# Mutations in an antibody Fv modelled against a CsbD-like protein

A phenylalanine projects from a helix of the target, a bacterial CsbD-like domain-containing protein, and meets hydrophobic side chains of the starting antibody Fv. All structures and binding effects described here are computed, not measured.

Target sequence: MNWDQIEGKWKQFKGSAKEQWGKLTDDDLDRVEGNKDMLAGRIQEAYGVEKEEAHRQVDEWAAGRSDM

Starting Fv: VH: QVQLVQSGAEVKKPGSSVKVSCKASGGSFSEYPIGWVRQAPGQGLEWVGSVFPLLDTTNYARKFQGRVTITADKSSNIAYMELTSLRFEDTAVYYCARRDYIFPAPDSRGPVTVKDVWGQGTTVTVSS VL: QSALTQPPSASGSPGQSVTISCTGTYNDIGSNNFVSWYQQHAGKVPKLMIFEVSRRPSGVPDRFSGSKSGNTASLTVSGLQAEDEADYYCSSYNSTENTRVFGGGTKLTVL

Co-folded model of the target and the binder:
Amino acid sequence: MNWDQIEGKWKQFKGSAKEQWGKLTDDDLDRVEGNKDMLAGRIQEAYGVEKEEAHRQVDEWAAGRSDM
Amino acid sequence: QVQLVQSGAEVKKPGSSVKVSCKASGGSFSEYPIGWVRQAPGQGLEWVGSVFPLLDTTNYARKFQGRVTITADKSSNIAYMELTSLRFEDTAVYYCARRDYIFPAPDSRGPVTVKDVWGQGTTVTVSS
Amino acid sequence: QSALTQPPSASGSPGQSVTISCTGTYNDIGSNNFVSWYQQHAGKVPKLMIFEVSRRPSGVPDRFSGSKSGNTASLTVSGLQAEDEADYYCSSYNSTENTRVFGGGTKLTVL
């Protein structure tokens, strides 16, 4: 799944993201509004991981939504 | 982890329809697409189509366009595949399947892996 | 709809290596990294051996490896064992049609 599809359906994906990144608050996820860089930034801040690692996690999570 | 249990075997006449069910349990139903794959006796695997329950979107193989409908019922955690205007060539085992992605803890830097979950198969026999 | 092209059969002796090819179009294989390989023993459901071209699910031995070059993906089975005798299918996502396709299958015989 590409990120444009995730952004357009962020209301449906928020629960999945919260389950994946449990340290993110509901307010964090609301403010993300499907923005990829915002999500990666919250992950980086909450988990103390490097920017590149946060983006890698977001990319793999998105890829997992489209592959059967 | 999710498990997929399919409806029982069906014997149908040419020109009729079949609706196969696939119940998901033990995991999140909506999280990943559910695909349908068939295998005729002695033949290879053939992709029929898929549904993504979270988005309620479907994709069908061109061969089945116009004859197949795949749906998902999120309230019951059941996906369905309905194939109409059955022909002798539609005799096959029909599988539902899902690929679950397994993520390590976000601060562990561990690798992502996957698990394919396949239903047991539903034999559909088209016979006059 | 076009299937991915695989040789119908392959064989090797115990301990040897065998490579199975899977050829598609640019849109089937060359443009993305969503190639998977499945092993199917007679009467069993398919088992995922390789995903994303070269990655192994947990529990799949490292003697199974995958790669691609251009529009051709390859599965290599090294150190052949009798239990490797099965049908092998490649699969990929077609980004132009938003569909998945399988190869025709390869029957691997261990001599």

Numbering is sequential along each chain. Antibody residues are labelled heavy or light, and unlabelled residues belong to the target. Initially, heavy CDR-H2 covers the phenylalanine, F13, while CDR-H3 reaches W21, Y47, E60 and D67. The starting Fv is the first lead.

1. Heavy F52Q replaces a CDR-H2 ring that rests against M1, F13 and R65. The predicted outcome is a loss of binding. Glutamine retains M1 and hydrogen-bonds to the R65 backbone, but no longer packs against F13 or R65. New contacts elsewhere, with M68 and K23, apparently cannot make up for the missing ring.

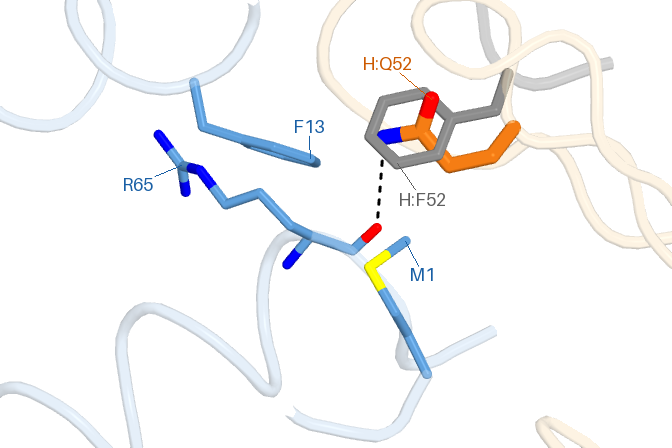
Heavy F52Q beside M1, F13 and R65, with the old side chain gray, the new one orange and target residues blue. Here and below, any dashes link polar atoms that lie close in one sampled model; the description keeps to bonds found in a majority of the models.

2. Heavy P106L alters a CDR-H3 proline that lies against W21 and Y47 and makes a backbone hydrogen bond to Q57. The variant is predicted to be a weaker binder than the current lead. It cannot be placed reliably on the target; proline may hold the loop in a shape that fits these aromatic residues.

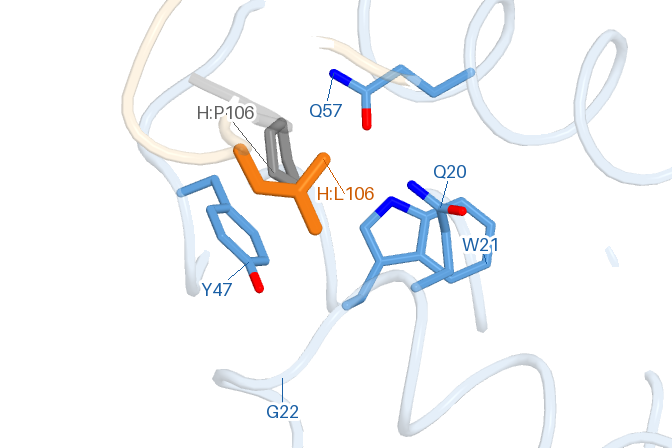
Heavy P106L near W21, Y47 and Q57.

3. Heavy G35H adds a side chain in CDR-H1, where glycine only grazes M68. The modelled interface becomes neither stronger nor weaker. Histidine packs against M68, as heavy V37, R99 and W118 now also do, but further enclosing this terminal residue seems to add little. The mutation is not kept.

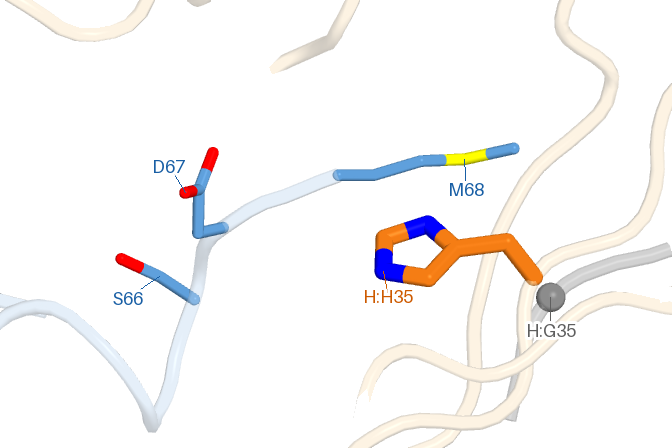
Heavy G35H near S66, D67 and M68.

4. Heavy F52Y adds a hydroxyl to the ring contacting M1, F13 and R65. The variant is predicted to bind more strongly and becomes the current lead. Tyrosine preserves the packing and hydrogen-bonds to R65, while heavy Y32 loses its bond to that residue. Unlike glutamine, it supplies a polar group without giving up the aromatic surface, which probably explains the difference.

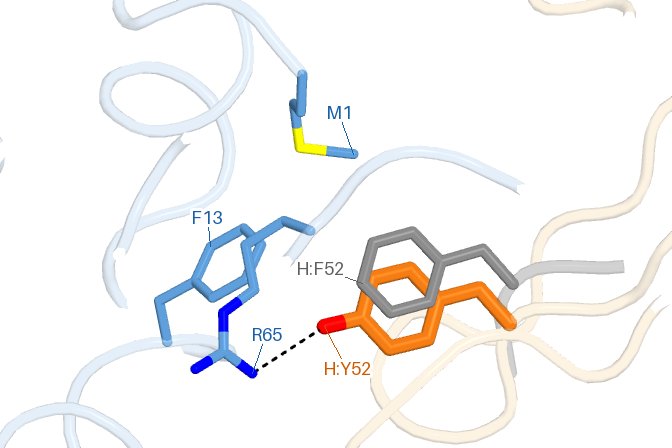
Heavy F52Y beside M1, F13 and R65.

5. Heavy L55R puts a charge in CDR-H2 where leucine touches M1, K9, Q12 and F13. The change sharply decreases predicted affinity. No dependable binding arrangement emerges. Arginine is plausibly a poor match for a largely nonpolar patch bordered by the positive K9.

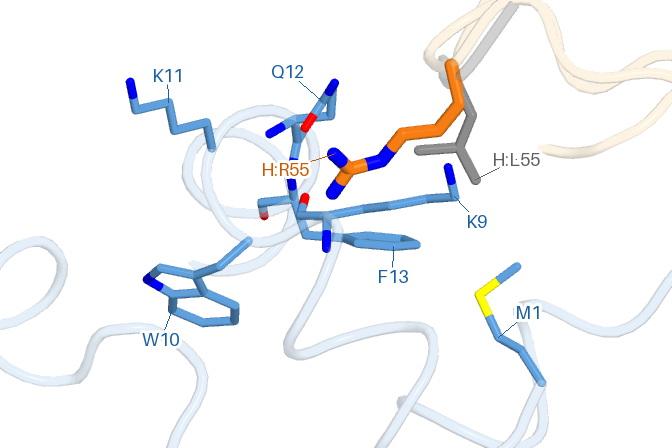
Heavy L55R near M1, K9, Q12 and F13, with the variant superimposed on the lead.

6. Heavy L55I exchanges the same leucine for its isomer. The outcome is a computed gain in binding, and this variant becomes the current lead. Isoleucine touches the same residues, M1, K9, Q12 and F13, so the contacts do not explain the gain. Its branching nearer the backbone may give a closer fit.

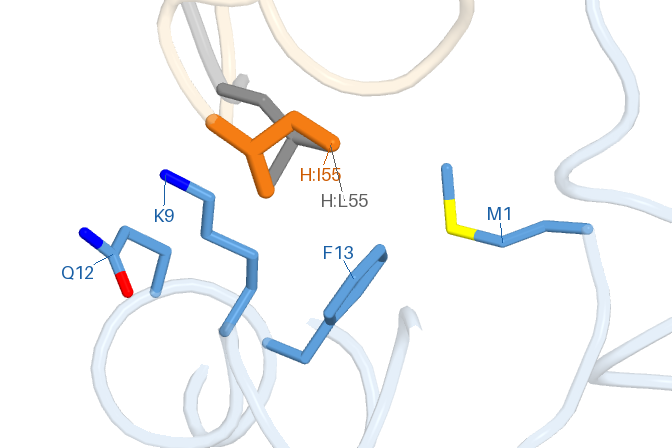
Heavy L55I beside M1, K9, Q12 and F13.

7. Heavy Y32F+F103Y+R109E changes a CDR-H1 tyrosine lying against R65, a CDR-H3 phenylalanine contacting Q20, E60 and W61, and a CDR-H3 arginine with no lasting target contact. The variant is expected to be a much weaker binder. The Fv docks differently: heavy F32 meets M1, heavy Y103 moves to K9 and F13, and heavy E109 forms a salt bridge with K14 but approaches the like-charged D30. No single mutation can be held responsible.

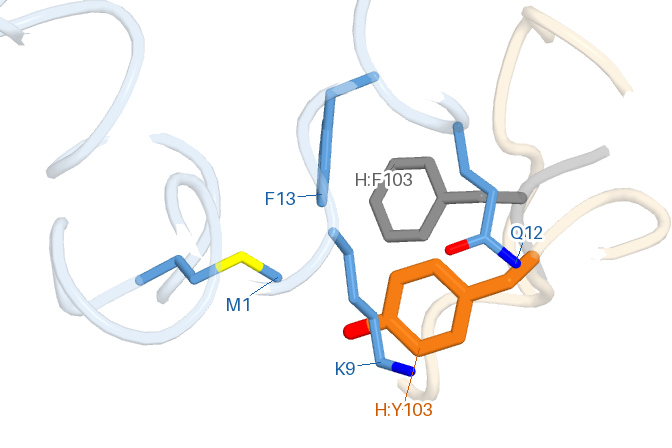
Heavy F103Y near M1, K9, Q12 and F13, with the lead superimposed on the variant.

8. Heavy P104Y replaces a CDR-H3 proline that only brushes Q20. Predicted interface strength is essentially unchanged, and the mutation is not kept. Tyrosine comes no closer to engaging Q20, and heavy Y52 loses contact with M1. The position is probably too peripheral for a larger ring to help.

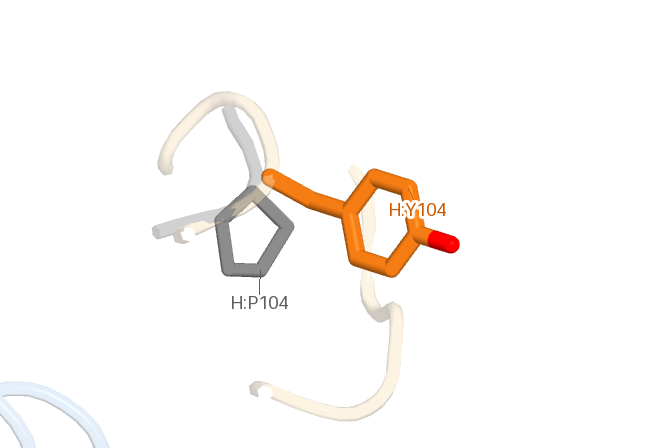
Heavy P104Y, with no target residue near enough to draw.

9. Heavy P33D+Y52Q+R109N alters a CDR-H1 proline now resting on D67, the tyrosine against M1, F13 and R65, and the unengaged CDR-H3 arginine. The variant is predicted to bind far less strongly than the current lead. In a different orientation, heavy D33 hydrogen-bonds to S66, while heavy Q52 and N109 hardly reach the target. Losing the ring and placing an acid near D67 could both contribute, but their effects are not separated.

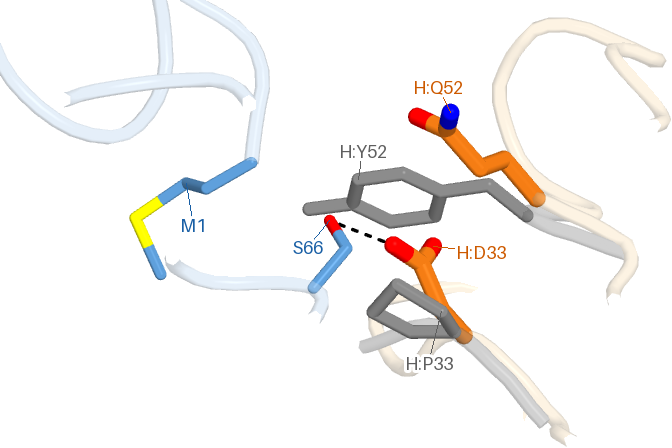
Heavy P33D+Y52Q near M1 and S66, with the lead superimposed on the variant.

10. Heavy L54S shortens a CDR-H2 leucine that covers Q12 and F13. The change greatly lowers predicted affinity. Serine makes no consistent target contact, and the adjacent heavy I55 loses K9. A small polar side chain probably leaves the F13 ring poorly covered.

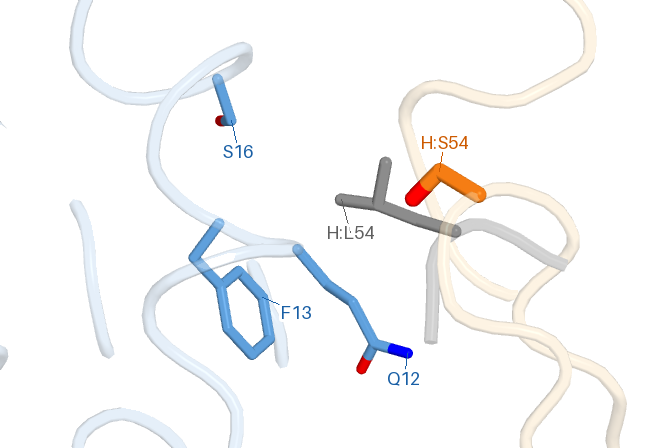
Heavy L54S near Q12, F13 and S16.

11. Heavy I55L+F103Y with light R55N restores leucine at the F13 patch, modifies the ring against Q20, E60 and W61, and removes a CDR-L2 arginine that forms a salt bridge with E60. The predicted outcome is a large loss of binding. The Fv shifts, leaving heavy L55 grazing N2, light N55 disengaged and heavy Y103 against K9, Q12 and F13. Heavy Y103 is similarly displaced in variant 7, which casts suspicion on it without isolating its effect.

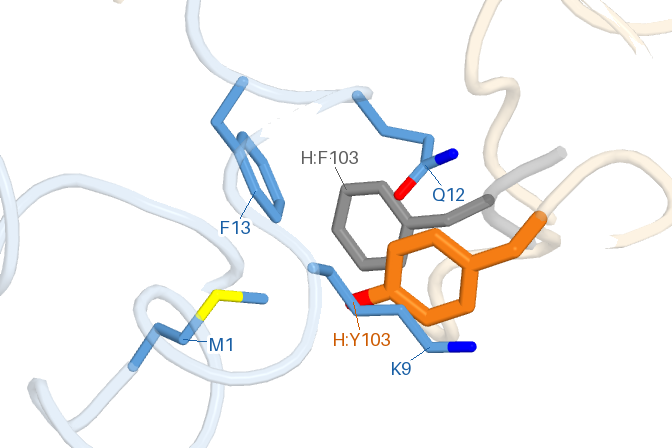
Heavy F103Y near M1, K9, Q12 and F13, with the lead superimposed on the variant.

12. Light R55G removes only the side chain that pairs with E60. The variant is a far weaker predicted binder than the current lead. Glycine makes no sustained contact, and the Fv adopts another orientation. Losing a polar partner for E60 without a replacement may unsettle this side of the interface, although glycine could also loosen CDR-L2.

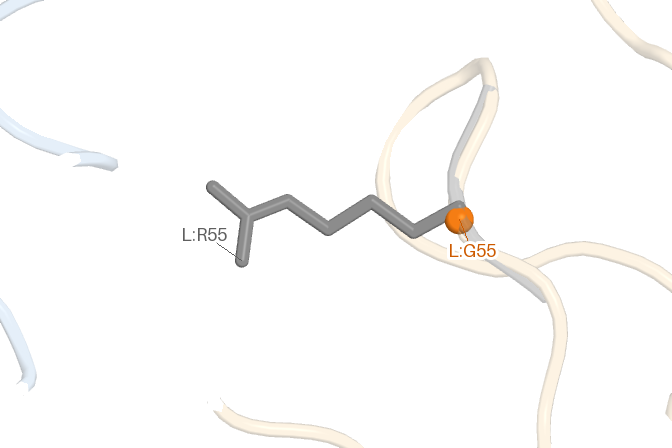
Light R55G, with the lead superimposed on the variant and no target residue near enough to draw.

13. Heavy F103H+V112A with light R55K changes the residues around E60: the ring that also touches Q20 and W61, a CDR-H3 valine resting on E60, and the salt-bridging arginine. The modelled interface becomes stronger, and all three mutations enter the current lead. Heavy H103 gives up W61 but hydrogen-bonds to E60, as does the backbone of heavy A112; light K55 has no stable contact. Heavy Y101 now reaches E60, heavy R109 meets E53, and the heavy G110 backbone bonds to R56, while heavy Y52 loses M1. Closer engagement by CDR-H3 plausibly substitutes for the salt bridge, though no mutation can be credited alone.

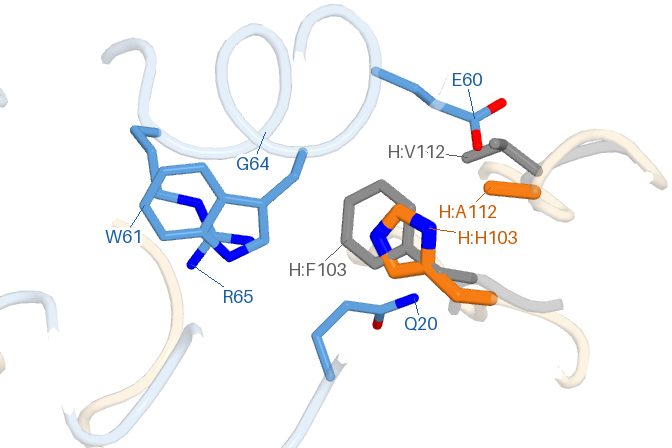
Heavy F103H+V112A near Q20, E60 and W61.

14. Heavy L54Y enlarges the leucine lying against F13. The variant is predicted to bind less strongly than the current lead. Tyrosine leaves F13 for S16 and hydrogen-bonds to its backbone. Heavy E31 loses its S16 hydrogen bond and R65 salt bridge, although it also escapes the like charge of E19, and light N98 gains a bond to Q5. As with serine, uncovering F13 is a likely cost.

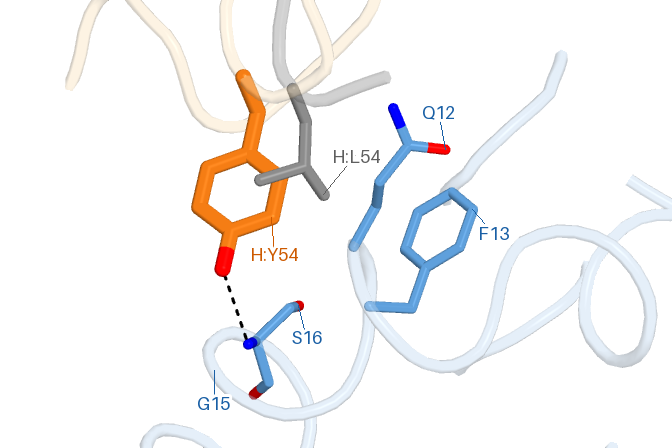
Heavy L54Y near Q12, F13 and S16.

15. Heavy S50E+I55V+N59Y replaces a CDR-H2 serine and asparagine that hydrogen-bond to D67, and trims the isoleucine against M1, K9, Q12 and F13. The combination markedly decreases predicted affinity. The model finds no convincing placement, so new contacts are unknown. Repulsion between heavy E50 and D67, lost hydrogen bonds and reduced packing are all possible causes.

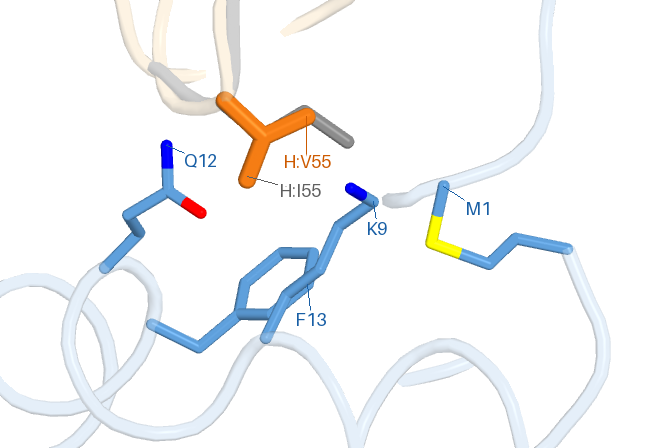
Heavy I55V near M1, K9, Q12 and F13, with the variant superimposed on the lead.

The best design is variant 13, carrying heavy F52Y+L55I+F103H+V112A and light R55K. Its interface is modelled with confidence, and its predicted binding is far stronger than that of the starting Fv.

Final Fv: VH: QVQLVQSGAEVKKPGSSVKVSCKASGGSFSEYPIGWVRQAPGQGLEWVGSVYPLIDTTNYARKFQGRVTITADKSSNIAYMELTSLRFEDTAVYYCARRDYIHPAPDSRGPATVKDVWGQGTTVTVSS VL: QSALTQPPSASGSPGQSVTISCTGTYNDIGSNNFVSWYQQHAGKVPKLMIFEVSKRPSGVPDRFSGSKSGNTASLTVSGLQAEDEADYYCSSYNSTENTRVFGGGTKLTVL

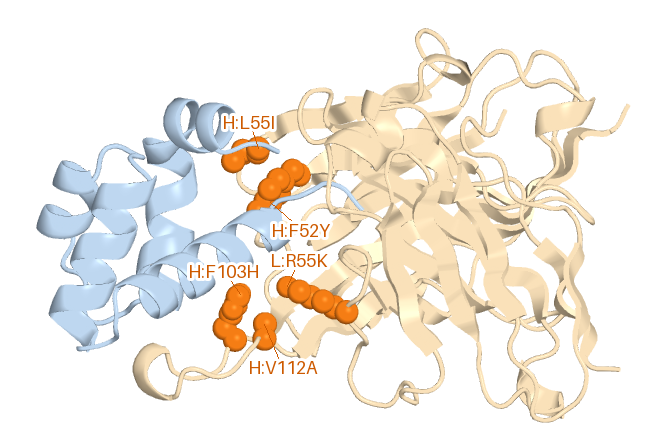
The final complex, with the target pale blue, the Fv pale orange and side chains that differ from the start as orange spheres.

The predictions favor close, nonpolar cover for F13: leucine at heavy 54, isoleucine at heavy 55, and tyrosine at heavy 52, which also hydrogen-bonds to R65. They favor proline at heavy 106 against W21 and Y47, and polar partners for E60, supplied either by arginine at light 55 or, in the best design, by heavy H103 and the heavy A112 backbone. That design also retains neutral hydrogen-bonding side chains at heavy 50 and 59 for D67, although neither is tested alone.

They disfavor charged or small polar side chains over F13, tyrosine at heavy 54, and removing the E60 salt bridge without a substitute. Acids near D67 and tyrosine at heavy 103 are suspect, but appear only in combinations. Added bulk at heavy 35 or 104 brings no predicted benefit.